# Side-chain requirements of a minibinder against an Lrp/AsnC family regulator

An exposed β-strand poses a mixed chemical problem: its backbone offers hydrogen bonds, while the surrounding side chains present both nonpolar surface and charge. Here such a site, on a bacterial Lrp/AsnC family leucine-responsive transcriptional regulator, was paired with a 73-residue minibinder. All structures and binding outcomes were computed, not measured.

Target sequence: MDTIDRQILRELQRNARITNEELAEKVHLSPSPCLRRVRKLEANGLIEGYSAKVNQEACGLAMNVFVSVRLEKPEEHIIRHFEEAVATLDEIIECYLIAGNRDYLLRVVAADLKDYERFIRERFSKVPGIDSIESSFAFGHVKQQAGLPL

Starting binder: GPPTFAELVEIAFKKYRAAYYKGKGVAALFTKPIVKDKEIEKEQLFVRYKSGEVKQLVPEDDKGNLKEVDPEN

Each step was compared with the parent sequence, the best design up to that point. Mutations always refer to the binder.

## 1. Tyr21Arg/Thr31Leu

Tyr21 grazed target Phe139 and Gly140, while Thr31 paired its backbone with target Ser135 and lay against Phe137. Predicted binding was reduced. No reliable complex emerged; losing the strand-favoring, β-branched threonine may have contributed.

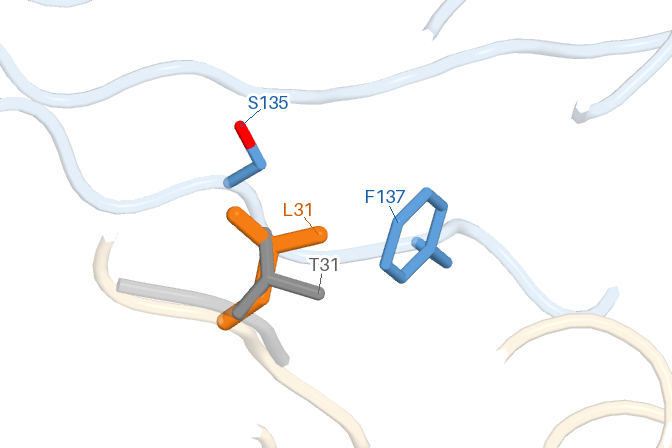
Thr31Leu near target Ser135 and Phe137, with the old side chain gray, the new one orange and target residues blue. These views use one predicted model apiece and draw its polar contacts as dashes; the description keeps to bonds found in a majority of the models.

## 2. Arg17Ser/Ile40Asp

Arg17 rested on target Phe139 and hydrogen-bonded to its backbone; Ile40 touched target Ile120 and Arg121. Predicted binding was essentially unchanged. Ser17 kept the packing and Asp40 made no lasting contact. Binder Tyr21 took over the hydrogen bond, perhaps compensating.

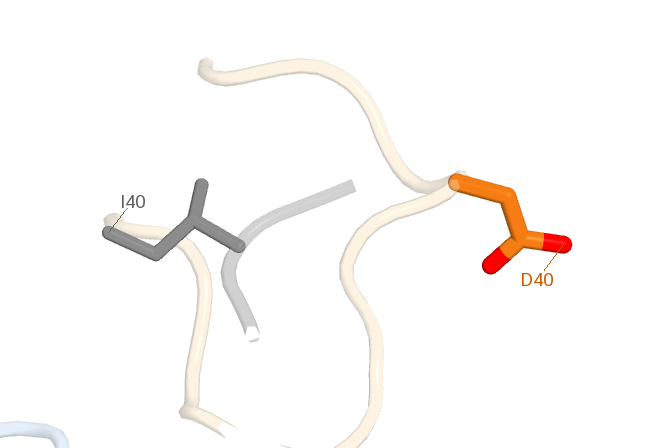
Ile40Asp, with the old binder overlaid on the new pose and no target residue near enough to draw.

## 3. Arg17Ile/Phe30Leu

Arg17 again gave up a side chain that engaged target Phe139, and Phe30 had covered target Glu134 and Ser136. The result was a large predicted loss. Without a dependable pose, the effects of losing a hydrogen-bond donor and an aromatic ring could not be separated.

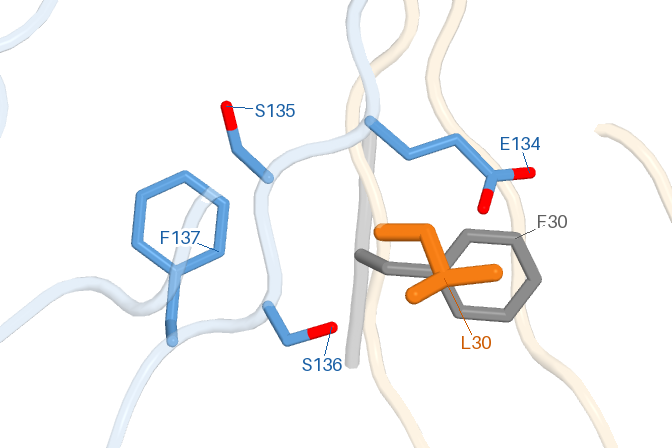
Phe30Leu beside target Glu134, Ser135, Ser136 and Phe137.

## 4. Leu29Gln/Lys32Gly

Leu29 paired its backbone with target Phe137 and touched both that residue and Phe139; Lys32 lay along target Glu134. The variant scored far below the parent sequence and could not be placed reliably. Glutamine suits an aromatic patch poorly, and flexible glycine may have loosened the strand.

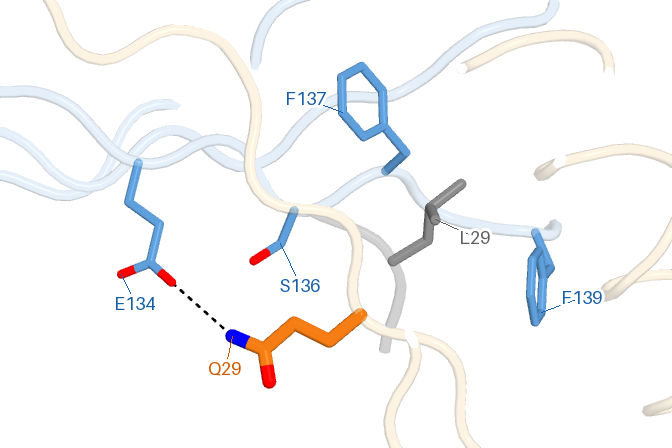
Leu29Gln among target Glu134, Ser136, Phe137 and Phe139.

## 5. Ala6Leu/Glu43Arg

Ala6 sat against target Glu117, whose negative charge also lay near binder Glu43. These mutations were expected to reduce affinity. The pose became uncertain, so any relief of repulsion was possibly outweighed by crowding from leucine or by arginine approaching target Arg121.

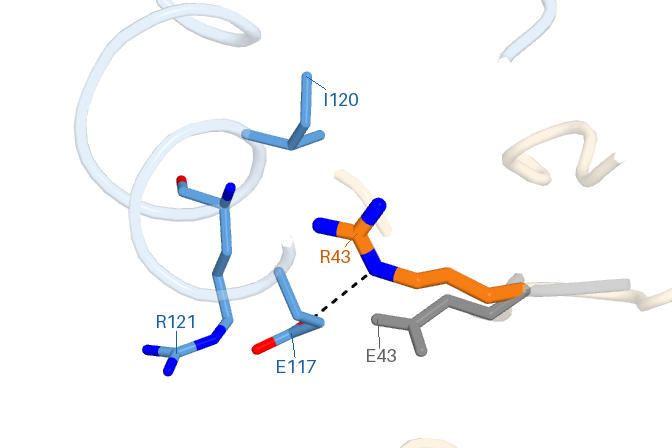
Glu43Arg near target Glu117, Ile120 and Arg121.

## 6. Tyr16Val/Val35Asn

Tyr16 only brushed target Phe139, and Val35 contacted target Ser125. Predicted binding fell sharply, leaving no trustworthy pose. Asparagine favors strands less than valine does, although shrinking Tyr16 could also have disturbed the binder's fold.

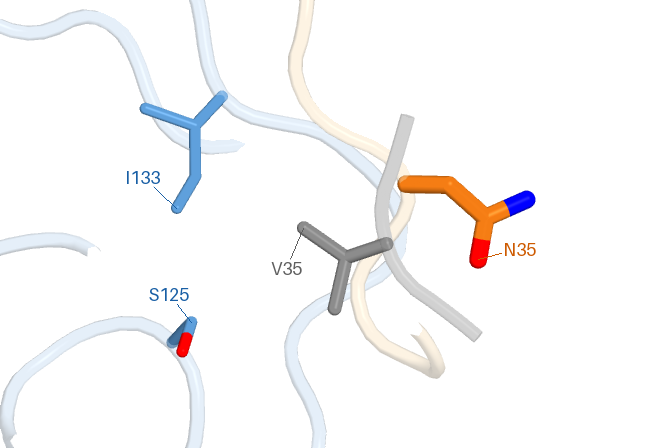
Val35Asn near target Ser125 and Ile133.

## 7. Phe13Ser/Lys38Gly

Phe13 nestled among target Met63, Leu113, Phe137, Ala138 and Phe139. Lys38 leaned on target Lys126 and hydrogen-bonded to it through its backbone. A large predicted loss followed, with no credible complex. Serine probably left the nonpolar patch unfilled, and glycine may have made the loop more mobile.

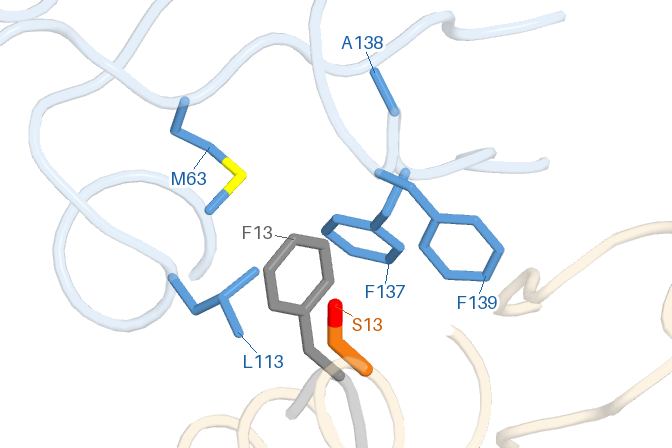
Phe13Ser amid target Met63, Leu113, Phe137, Ala138 and Phe139.

## 8. Glu7Asp/Lys32Arg

Glu7 had no lasting target contact, and Lys32 lay along target Glu134. Predicted binding was improved, and both mutations were carried forward. Asp7 formed a salt bridge with target Lys114, and Arg32 formed one with Glu134 despite the like charge of nearby target Arg102. Either pairing could explain the gain, since both mutations kept the charge while changing its reach.

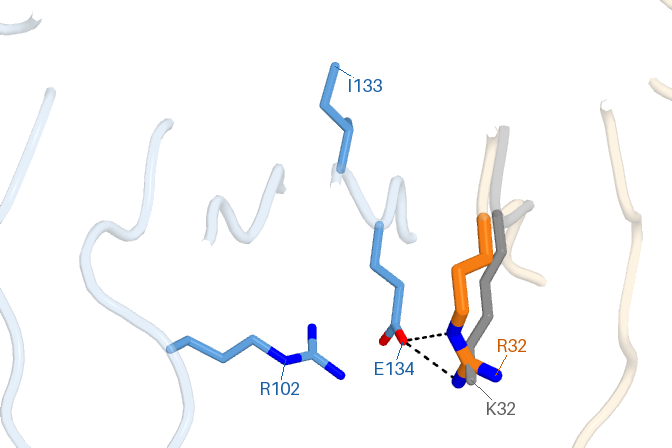
Lys32Arg near target Arg102, Ile133 and Glu134.

## 9. Lys38His/Ile40Glu

In the new parent sequence, Lys38 engaged target Lys126 and Pro128, while Ile40 touched target Ile120, Arg121 and Ser125. The variant scored below its parent. Neither replacement held a contact, and the Arg32 salt bridge disappeared. This explanation is incomplete, because positions 38 and 40 also disengaged in step 2 without a predicted cost.

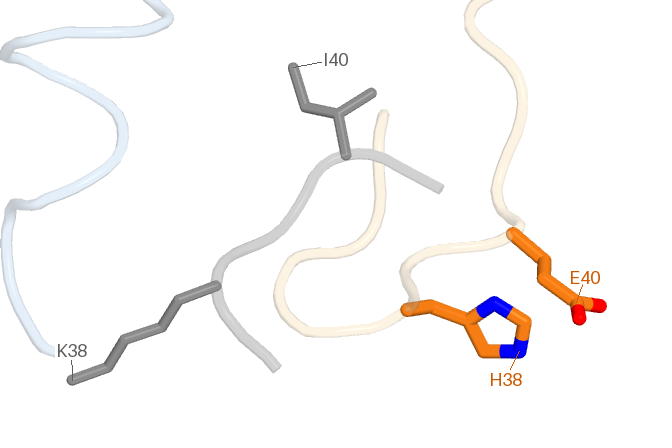
Lys38His/Ile40Glu, with the old binder overlaid on the new pose and no target residue near enough to draw.

## 10. Phe13Met/Arg32Lys

Phe13 occupied the nonpolar patch around target Phe137, and Arg32 paired with target Glu134. Predicted binding was greatly reduced, and no pose could be assigned confidently. Since the starting design had accommodated Lys32, suspicion fell mainly on methionine, which is hydrophobic but lacks a flat, rigid ring.

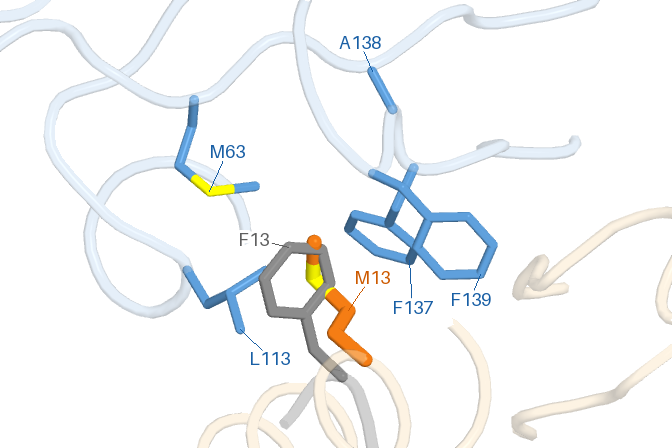
Phe13Met amid target Met63, Leu113, Phe137, Ala138 and Phe139.

## 11. Arg17Glu/Phe30Leu

Arg17 rested on target Phe139, and Phe30 spanned target Glu134 and Ser136. The pair produced a predicted loss. Glu17 still touched Phe139, but Leu30 reached only Ser136. Together with step 3, this suggested that leucine covers the strand less well, although position 17 changed both times.

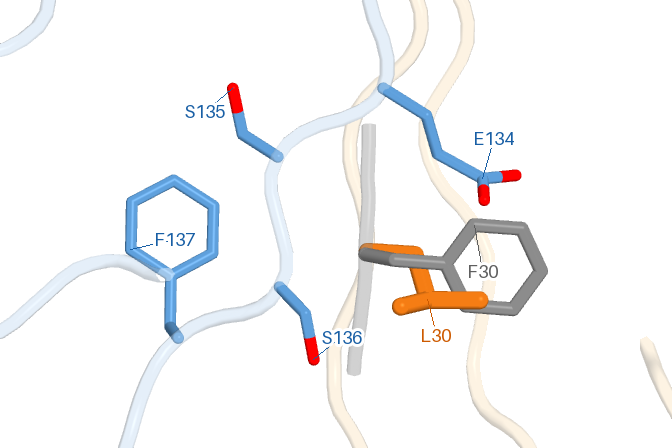
Phe30Leu alongside target Glu134, Ser135, Ser136 and Phe137.

## 12. Val35Ile/Glu41Val

Val35 contacted target Ser125, whereas Glu41 had no persistent target partner. The variant scored above the parent sequence and replaced it. Ile35 kept Ser125 and also reached target Ile133, plausibly through its extra carbon. Val41 stayed clear of the target but may have stabilized its own strand.

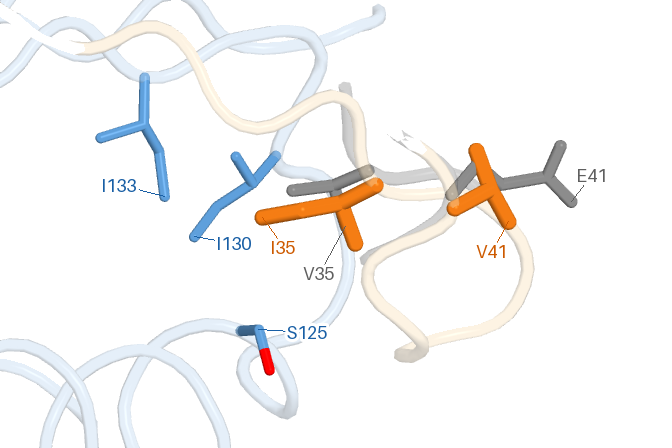
Val35Ile/Glu41Val, shown with target Ser125, Ile130 and Ile133.

## 13. Lys38Leu/Glu39Trp

Lys38 engaged target Lys126 and Pro128, and Glu39 formed a salt bridge with that same lysine. The mutations were expected to reduce affinity severely. No reliable pose remained, perhaps because bulky nonpolar groups suit this charged margin poorly and cannot replace the ion pair.

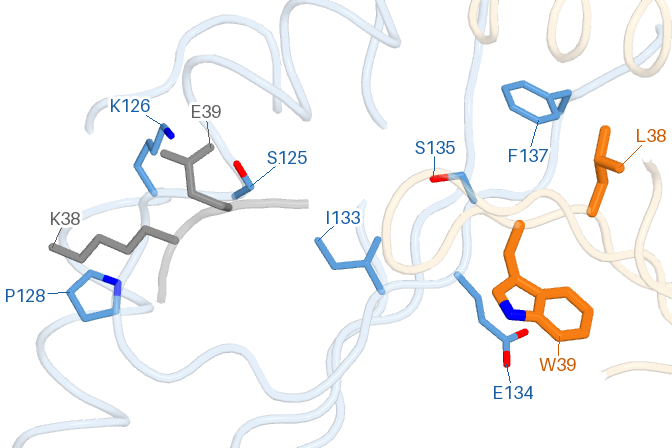
Lys38Leu/Glu39Trp overlaid on the earlier pose, with target Ser125, Lys126, Pro128 and the strand around Glu134.

## 14. Phe13Val

Phe13 contacted target Met63, Leu113, Phe137 and Phe139. This mutation alone caused a large predicted loss. Val13 reached only Phe137, while binder Phe5 and Ala6 lost target Glu117 and Leu29 lost its packing on Phe137. The ring therefore appeared both to fill the patch and to seat its neighbors, consistent with steps 7 and 10.

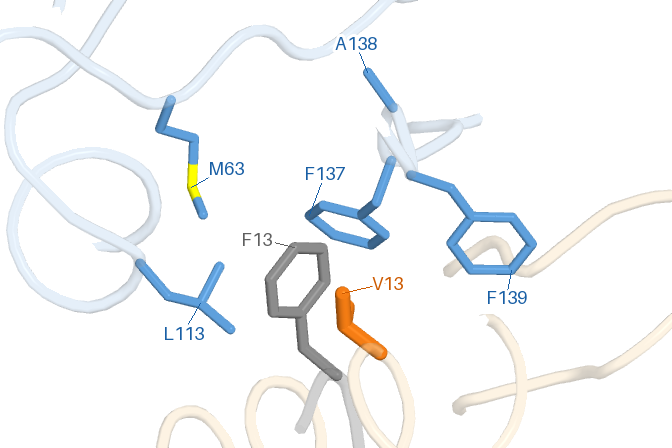
Phe13Val amid target Met63, Leu113, Phe137, Ala138 and Phe139.

## 15. Leu29Arg/Arg32Trp

Leu29 lay against target Phe137 and Phe139, and Arg32 was salt-bridged to target Glu134. The variant scored far below the parent sequence, with no dependable pose. Putting charge on the aromatic patch and removing it opposite the glutamate probably mismatched both sites.

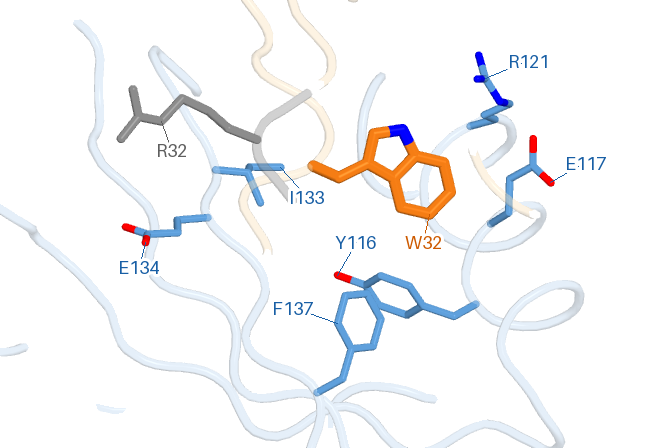
Arg32Trp with target Tyr116, Glu117, Arg121, Ile133, Glu134 and Phe137.

## 16. Pro33Gln

Pro33 rested on target Ile133. The mutation gave a large predicted gain and was carried forward. Gln33 hydrogen-bonded to target Glu117 and paired its backbone with Ile133, while binder Ile35 left Ser125, touched target Ile130 and paired with the Asp131 backbone. Proline lacks an amide hydrogen, so replacing it probably allowed the shared β-sheet to extend.

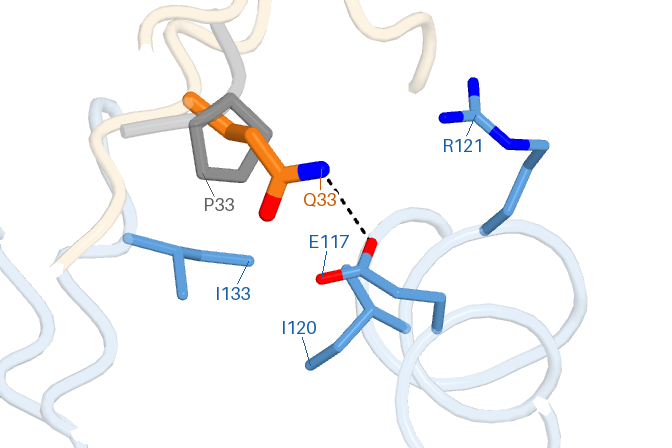
Pro33Gln near target Glu117, Ile120, Arg121 and Ile133.

## 17. Ile35Arg

Ile35 contacted target Ile130, Asp131 and Ile133, pairing its backbone with Asp131. Predicted binding was reduced. Arg35 kept that pairing and touched Ser125 and Ile130, but lost Ile133; the Gln33 hydrogen bond to target Glu117 also vanished. A compact hydrophobic side chain seemed the better fit among these isoleucines.

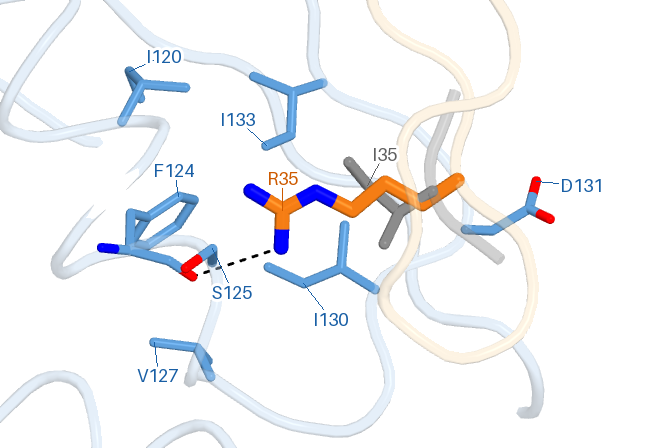
Ile35Arg with target Ile120, Phe124, Ser125, Val127, Ile130, Asp131 and Ile133.

## 18. Arg17Lys

Arg17 lay on target Phe139 and hydrogen-bonded to its backbone. Predicted binding was effectively unchanged, and the parent sequence was retained. Lys17 reproduced both interactions, suggesting that either long, cationic donor can serve.

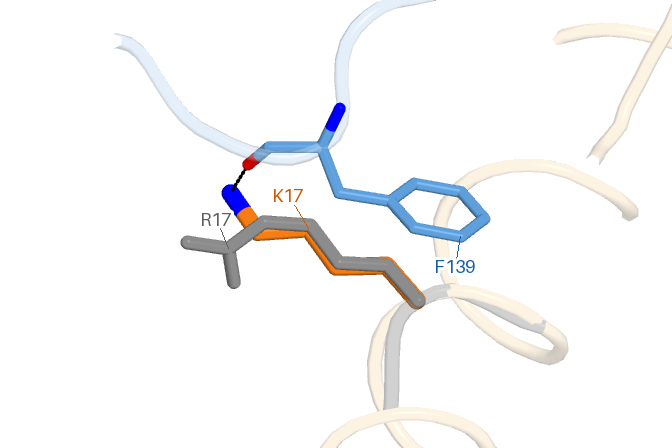
Arg17Lys beside target Phe139.

## Final design and what the predictions favor

The best design, from step 16, carried Glu7Asp/Lys32Arg/Pro33Gln/Val35Ile/Glu41Val. Its interface was modelled confidently, and its predicted binding was far better than at the start.

Final binder: GPPTFADLVEIAFKKYRAAYYKGKGVAALFTRQIIKDKEIVKEQLFVRYKSGEVKQLVPEDDKGNLKEVDPEN

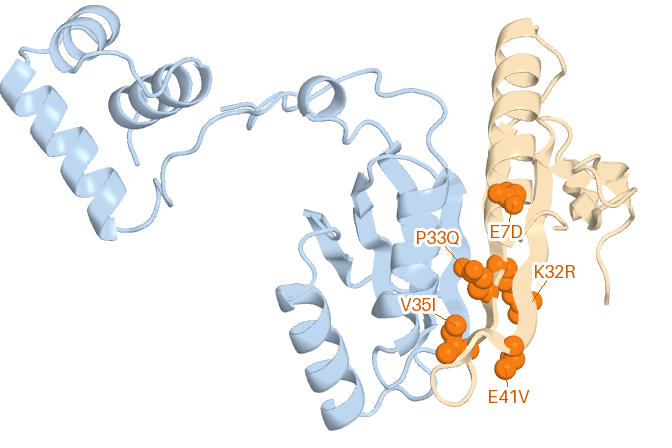
The final complex, with the target pale blue, the binder pale orange and side chains differing from the start as orange spheres.

The predictions favored an uninterrupted binder strand, with positions 29, 31, 33 and 35 pairing with the backbones of target Phe137, Ser135, Ile133 and Asp131. Position 33 was best served by glutamine, which offered both a backbone amide hydrogen and a side-chain partner for target Glu117.

Single mutations supported an aromatic ring at binder position 13, against target Met63, Leu113, Phe137 and Phe139, and a branched hydrophobic residue at position 35. Paired mutations suggested, less firmly, keeping Leu29, Phe30 and Thr31. Position 17 accepted arginine or lysine.

At the margins, the models favored binder acids facing target lysines: Asp7 and Glu10 at Lys114, and Glu39 at Lys126. Binder Glu43 paired with target Arg121, and Arg32 lay against Glu134, though without a salt bridge in the final model. The predictions argued against proline within the pairing strand, a small or flexible residue at position 13, and polar or charged groups on the nonpolar patches.